# Shaping a nanobody against an S1 domain

A small β-rich domain offers a binder little depth in which to bury side chains. At the site considered here, exposed aromatic and aliphatic groups lie among charged ones, so a binder must cover the nonpolar surface without stripping water from charges that it cannot pair. The target is the S1 motif domain of polyribonucleotide nucleotidyltransferase from *Bifidobacterium longum*.

Target sequence: GETYNGKVVKTTSFGAFVNLTPGTDGLLHISQIRNLANGERIDAVEDVLKEGDTVEVIVQGVDDRGKISLAIP

Starting nanobody: QVQLVESGGGLVQAGGSLRLSCAASGYTLSNYVVGWFRQAPGKEREGVAAMNWEGDDALYADSVKGRFTISRDKGKNTVYLQMDSLKPEDTATYYCAAVSIFATSPREIHWGQGTQVTVSS

Predicted complex (target, then binder):
Amino acid sequence: GETYNGKVVKTTSFGAFVNLTPGTDGLLHISQIRNLANGERIDAVEDVLKEGDTVEVIVQGVDDRGKISLAIP
Amino acid sequence: QVQLVESGGGLVQAGGSLRLSCAASGYTLSNYVVGWFRQAPGKEREGVAAMNWEGDDALYADSVKGRFTISRDKGKNTVYLQMDSLKPEDTATYYCAAVSIFATSPREIHWGQGTQVTVSS
């Protein structure tokens, strides 16, 4: 349940890739972008996030290789 | 490994419609985001539409909103792009793409080979 202040390094139509610490990046995927807009409909990732933005995230899941998926607290 | 094969491109008159299909093989897409990108000659590849495989949340480029619809069929492991009210500006190579929700960089995006869409005036 730890919260991280991540930096958006790339936006795509799939969501935003966010850096948490050096060497640790994750995807804040499109369903989570809707959560950032407090459940309101959004039309594009860039409506709510831009490259370089700081965003508060939590680790939603970890796969067998230690790779992370991200969520909005 | 995920393999993506697009079909359904072609030549169509302005105002017409096309439906692109993208069959995925080798894996289930349950933890994936899927989508469509396009690239016109001399331009950068741009996102067109995307959705989570598990859910109804979809995002669209401003230039295609109201005209294009992304969908998928879980039983056929296939992603679709319904393209209506086509304009010459929609002319591009269209690419199906998929990425795991656990991806750490854009390099992990899986790309199809592309299918050409040409819209004549």

All structures and effects on binding described here are a prediction model's presumably reasonable estimates, and none has been measured. Numbering runs sequentially along each chain and follows no antibody scheme. Target residues are always marked as such, and all others belong to the nanobody.

In the starting model, V33, F37, A50, A97, V99 and I109 surround target F14. In CDR3, F102 lies against target strand residues G61–D63 and K67–S69. Salt bridges join D57, K65 and E108 to target R34, D43 and K67, respectively. Each trial mutates the parent sequence, meaning the best design so far, and is compared with it.

## 1. N52H/A97V/A103Y

N52H/A97V/A103Y is predicted to weaken binding greatly. In the parent, N52 hydrogen-bonds to target H29, while A97 and A103 touch target F14 and F17, respectively. The variant cannot be placed reliably. Enlarging the alanines may crowd the aromatic surface, but no single mutation can be blamed.

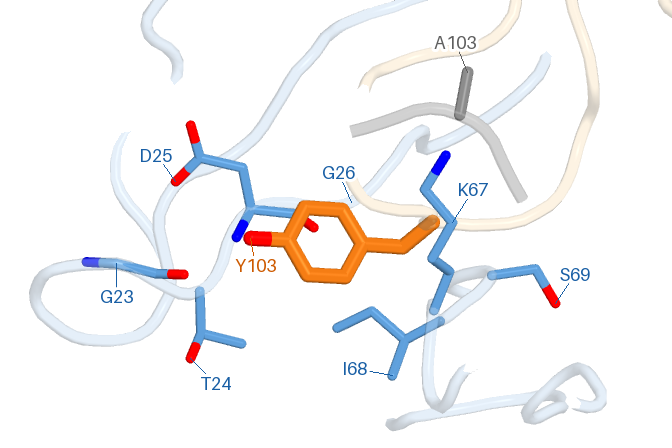
A103Y laid onto the parent pose near target D25, G26 and K67, with the old side chain gray, the new one orange and target residues blue. Each close-up shows one of several predicted models, with close polar atoms joined by dashes; some don't hold up in repeat predictions, and the text doesn't count them.

## 2. V33W/F102D

With V33W/F102D, predicted binding is much weaker. V33 originally borders target F14 and F102 covers the strand surface, but the variant has no dependable pose. Tryptophan may be too large for the first site, and aspartate would bring a negative charge close to target D63 at the second.

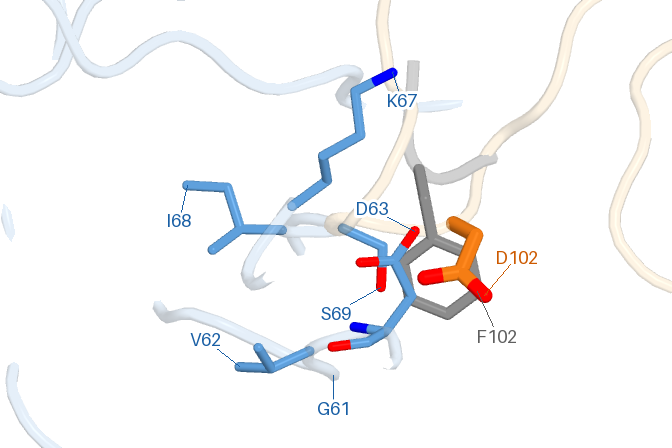
F102D superimposed on the parent pose, beside target G61–D63 and K67–S69.

## 3. S100G/I101K

The predicted effect of S100G/I101K is negative. In the parent, S100 grazes target L27 and I101 rests against target H29 and S69; the new contacts are uncertain. Glycine could loosen CDR3, while lysine would put a charge where a nonpolar side chain had fitted.

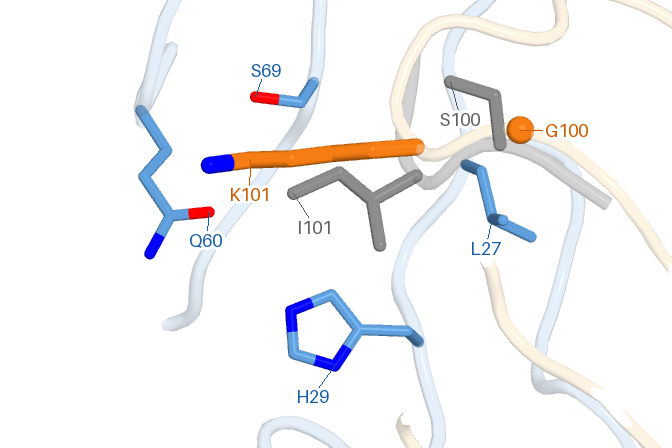
S100G/I101K with target L27, H29, Q60 and S69.

## 4. V99L

V99L is predicted to strengthen binding and is carried forward. Valine at this CDR3 position reaches only target F14, whereas leucine also meets target F17 and L27. Elsewhere, V33 gains contact with target I30. Leucine is longer and branches farther from the backbone, which probably lets it span the hydrophobic patch without burying any polar group.

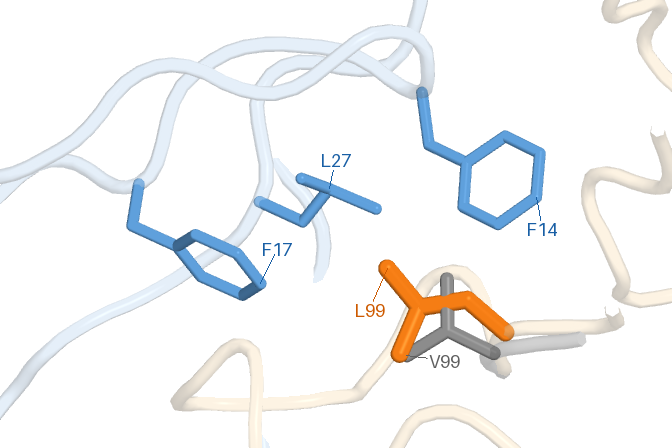
V99L with target F14, F17 and L27.

## 5. F102L/E108D

The F102L/E108D variant is far less likely to bind, by the model. The parent uses F102 to cover the target strands and E108 to pair with target K67, and no trustworthy arrangement emerges once both change. Although each mutation preserves chemical class, leucine lacks the flat ring and aspartate has less reach, so either could spoil the fit.

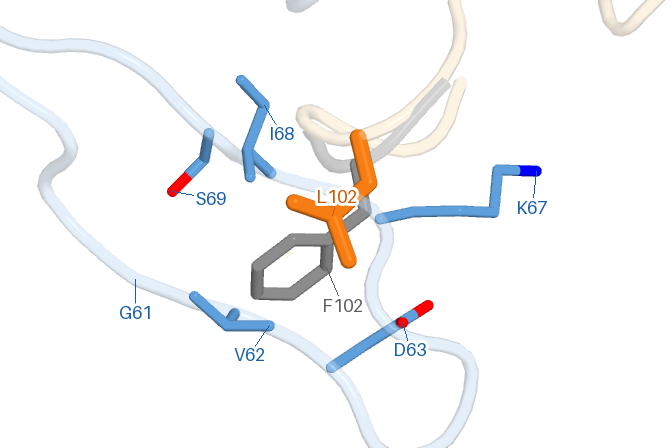
F102L overlaid on the parent pose, with target G61–D63 and K67–S69.

## 6. G35F/F102Y

The modelled interface deteriorates sharply with G35F/F102Y. G35 lies just within reach of target F14, where an added ring might collide. Tyrosine retains the ring of F102 but adds a hydroxyl that may lack room or a partner on the target strands. Without a reliable pose, both explanations remain conjecture.

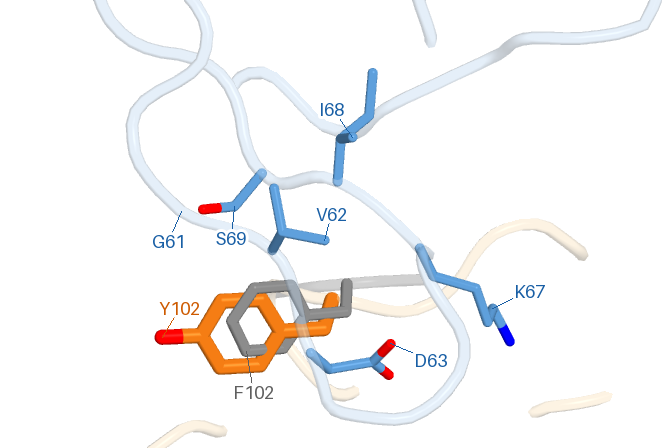
F102Y placed on the parent pose among target G61–D63 and K67–S69.

## 7. F102N/S105I/P106F

F102N/S105I/P106F has a strongly negative predicted effect. Besides removing the ring at 102, it enlarges S105, at the fringe of target F17, and replaces P106, which contacts target K10, T12 and F17. The model settles on no clear binding mode. Lost nonpolar contact and loss of proline's restraint on the loop are both plausible causes.

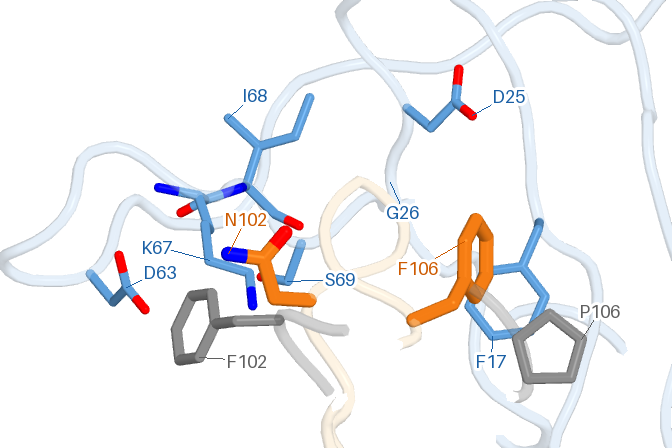
F102N and P106F laid onto the parent pose, near target F17, D25, D63 and K67.

## 8. N52L/I109F

The modelled interface improves with N52L/I109F, which becomes the parent sequence. In CDR2, N52 had hydrogen-bonded to target H29 and the backbone of target S31; leucine instead lies against that histidine. In CDR3, F109 keeps isoleucine's contact with target F14 and extends to target T12.

Exposed hydrogen bonds compete with water, so trading them for nonpolar contact may cost little, while the larger ring may bury more surface. The contributions of the two mutations are not separated.

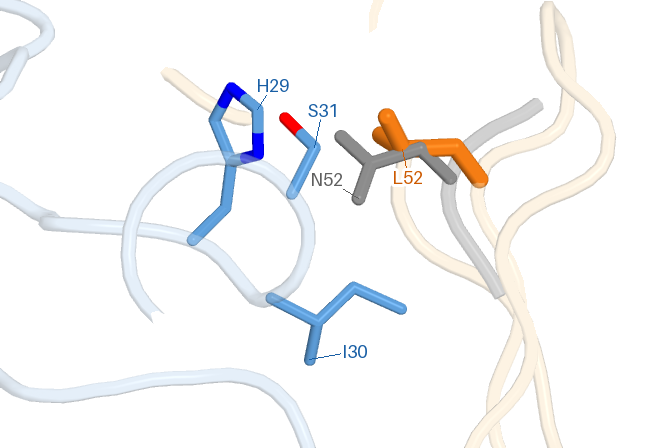
N52L with target H29, I30 and S31.

## 9. A58T/T104S/S105G

Predicted binding is far weaker for A58T/T104S/S105G. In the parent, the A58 backbone hydrogen-bonds to target R34, T104 touches target D25 and K67, and S105 skims target F17. The variant's position is unresolved. Such small substitutions may act through loop shape, though this trial cannot say which matters.

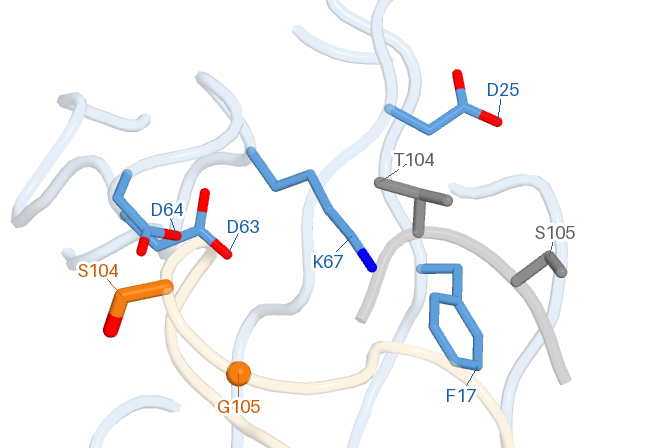
T104S and S105G superimposed on the parent pose, with target F17, D25 and K67.

## 10. A58T

A58T alone leaves predicted binding about the same, and the parent is retained. The backbone hydrogen bond to target R34 gives way to marginal contact with target I30 and R34. L59 loses target I30, while D62 gains target D43. These shifts appear to balance, which points toward the CDR3 mutations as the source of the loss in trial 9.

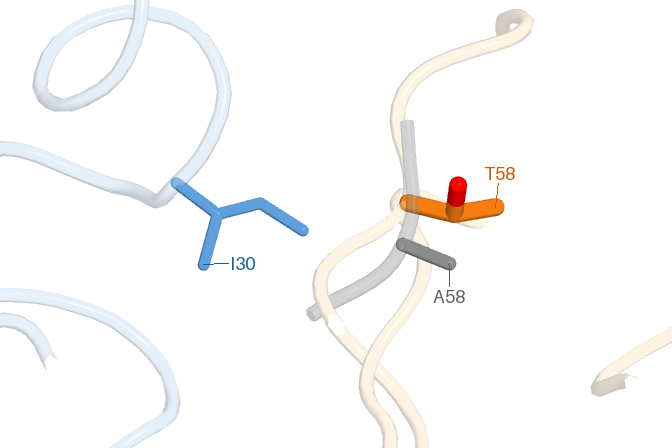
A58T beside target I30.

## 11. Y32F/A58T/S105G

Y32F/A58T/S105G is predicted to weaken binding severely. Y32 has no persistent target contact, A58 bonds to target R34 through its backbone, and S105 only brushes target F17. No credible pose is available for comparison. Since A58T alone is neutral, suspicion falls on S105G, the other mutation shared with trial 9.

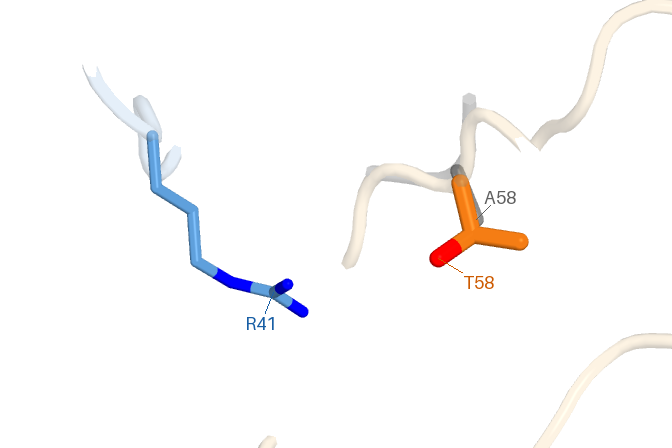
A58T overlaid on the parent pose, with target R41.

## 12. G55T/A58T

The predicted effect of G55T/A58T is neutral, so the pair is not adopted. Position 55 makes no lasting contact as either residue. T58 here preserves the backbone hydrogen bond to target R34, and D62 again meets target D43. This stretch of CDR2 seems to accommodate threonine without profiting from it.

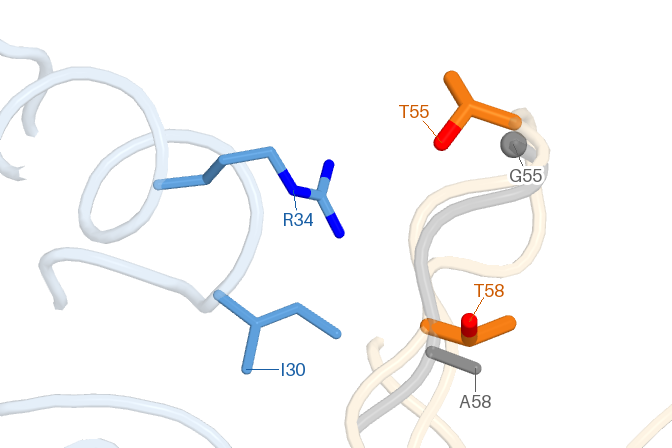
G55T/A58T with target I30 and R34.

## 13. F102M

F102M makes the nanobody less likely to bind, by the model. Methionine maintains contact with target D63 and K67–S69 but loses target G61 and V62, and a new contact between D62 and target D43 does not compensate. This isolated mutation suggests that a flexible hydrophobic chain cannot cover the strands as well as a broad, rigid ring.

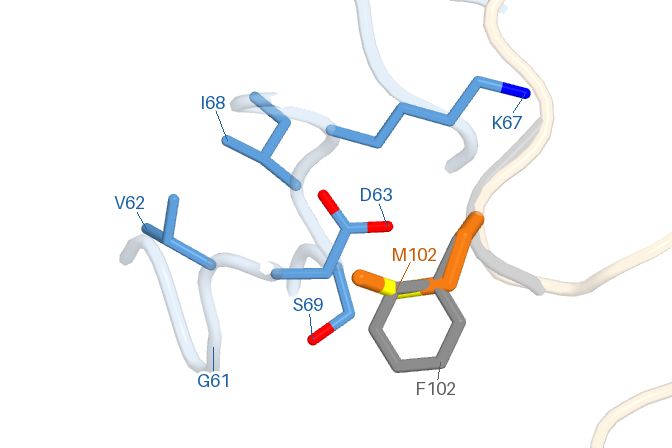
F102M with target G61–D63 and K67–S69.

## 14. L99I/F109I

With L99I/F109I, the modelled interface deteriorates greatly. Both positions still touch target F14, but residue 99 loses target L27 and residue 109 loses target T12. A103 also parts from target F17. Because the replacements remain hydrophobic, the likely problem is shape: isoleucine, like the original valine at 99, branches close to the backbone, and at 109 it offers less surface than a ring.

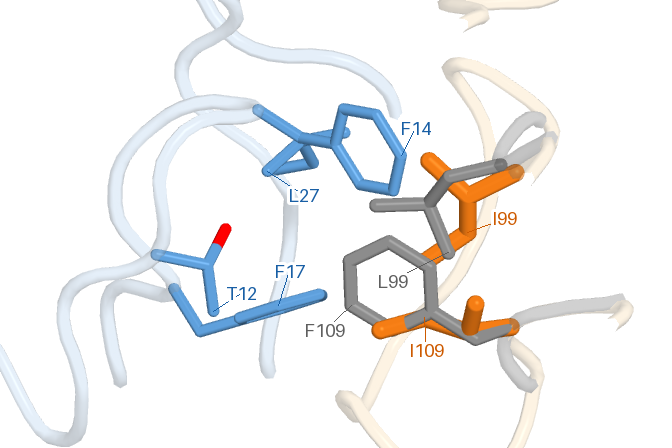
L99I/F109I with target T12, F14, F17 and L27.

## 15. V33L/M51F

Predicted binding is essentially unchanged by V33L/M51F, and the parent stands. L33 adds target H29 and I30 to valine's contact with target F14, while residue 51 remains at the margin of target I30. However, L52 loses target H29 and A97 loses target F14. The added bulk seems merely to redistribute contact among neighbours.

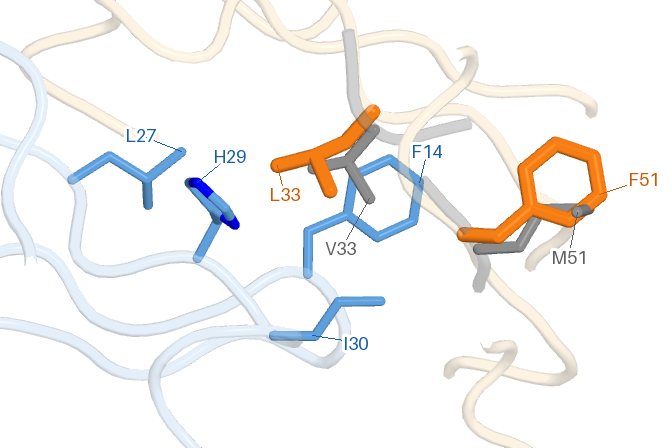
V33L/M51F with target F14, L27, H29 and I30.

## 16. G35T/S105F

By the model, G35T/S105F is much less likely to bind. G35 and S105 make only glancing contact with target F14 and F17, respectively, and the variant finds no convincing placement. Light contact need not imply spare room, since either small residue may be needed for the nanobody's own conformation.

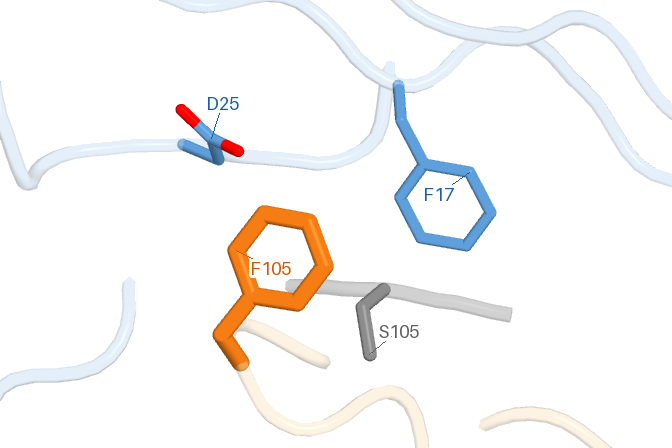
S105F laid onto the parent pose, near target F17 and D25.

## 17. Y32F/A58T/T104S

Predicted binding is stronger with Y32F/A58T/T104S, and all three mutations enter the parent sequence. Residue 32 still has no stable target contact. T58 gives up the backbone bond to target R34 and only grazes target I30, which L59 no longer touches. S104 stays against target D25 and now hydrogen-bonds to target K67, which threonine simply contacted. Next to it, A103 gains a backbone-to-backbone hydrogen bond with target L27.

Removing threonine's methyl group may let CDR3 sit more snugly. That is a plausible reading, but no variant isolates T104S, and an indirect effect of Y32F remains possible.

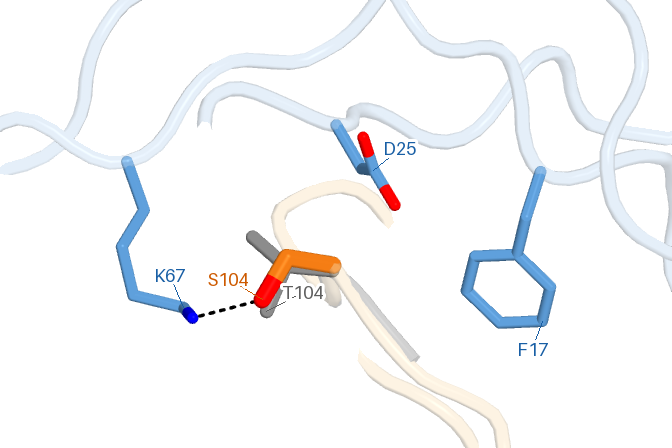
T104S with target F17, D25 and K67.

## 18. S105G

On its own, S105G is predicted to weaken binding drastically. Serine's faint contact with target F17 does not explain this, and the glycine variant yields no reliable complex. Serine may help hold CDR3 in shape, whereas glycine frees the backbone. This mutation could therefore account for the losses in trials 9 and 11.

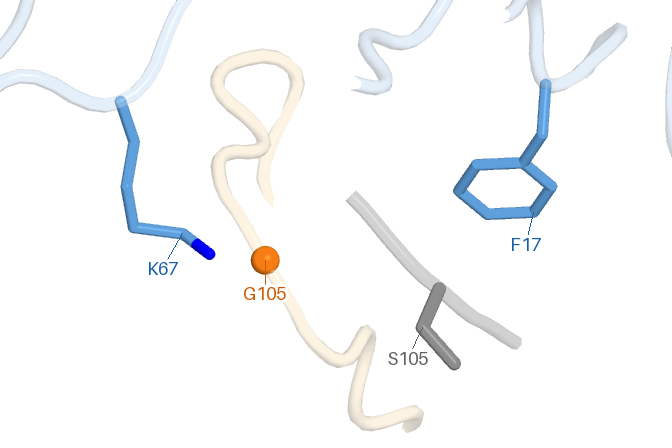
S105G superimposed on the parent pose, with target F17 and K67.

## 19. D56G

D56G has no appreciable predicted effect and is not kept. Neither residue engages the target consistently, although T58 recovers its backbone hydrogen bond to target R34. As in trials 10 and 12, the presence or absence of that bond appears to matter little.

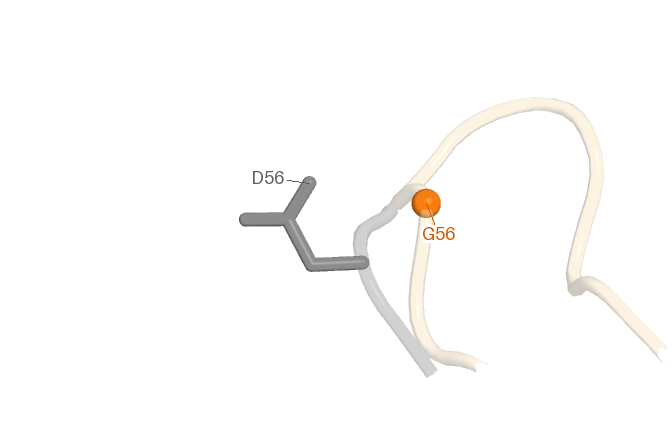
D56G, with no target residue near enough to be drawn.

## The resulting design and the preferences of the site

The best design comes from trial 17 and carries Y32F/N52L/A58T/V99L/T104S/I109F. Its predicted binding is much stronger than that of the starting nanobody, although the interface is modelled with only moderate confidence.

Final sequence: QVQLVESGGGLVQAGGSLRLSCAASGYTLSNFVVGWFRQAPGKEREGVAAMLWEGDDTLYADSVKGRFTISRDKGKNTVYLQMDSLKPEDTATYYCAALSIFASSPREFHWGQGTQVTVSS

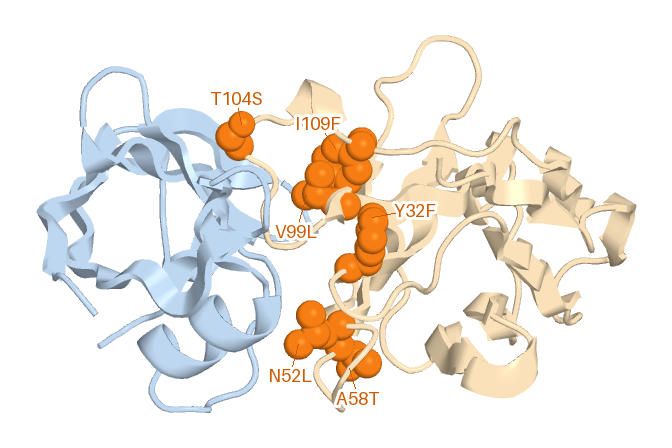
The whole final complex, with the target pale blue, the nanobody pale orange and side chains that differ from the start as orange spheres.

The predictions favor closely fitted nonpolar coverage of target F14, F17 and L27. Leucine at 99 spans this patch, where the β-branched valine and isoleucine fall short. F109, against target T12 and F14, and L52, against target H29, are favored as a pair. On the target strands, the preferred residue at 102 is phenylalanine: methionine weakens predicted binding, and every combination that replaces it fares far worse than its parent.

Around these nonpolar contacts, the favored design keeps D57, K65 and E108 opposite target R34, D43 and K67, and places the small hydroxyl side chain of S104 near target D25 and K67. The predictions also favor serine at 105 despite its slight contact, and clearly disfavor glycine there. Evidence from combined mutations argues more tentatively against bulk at 35, 97, 103 and 105, charge at 101, and loss of P106. The changes tried at 55, 56 and 58 appear to be tolerated but offer no evident gain, so the model's main demand is a CDR3 that keeps its shape and presents leucine and phenylalanine to the target's exposed surfaces.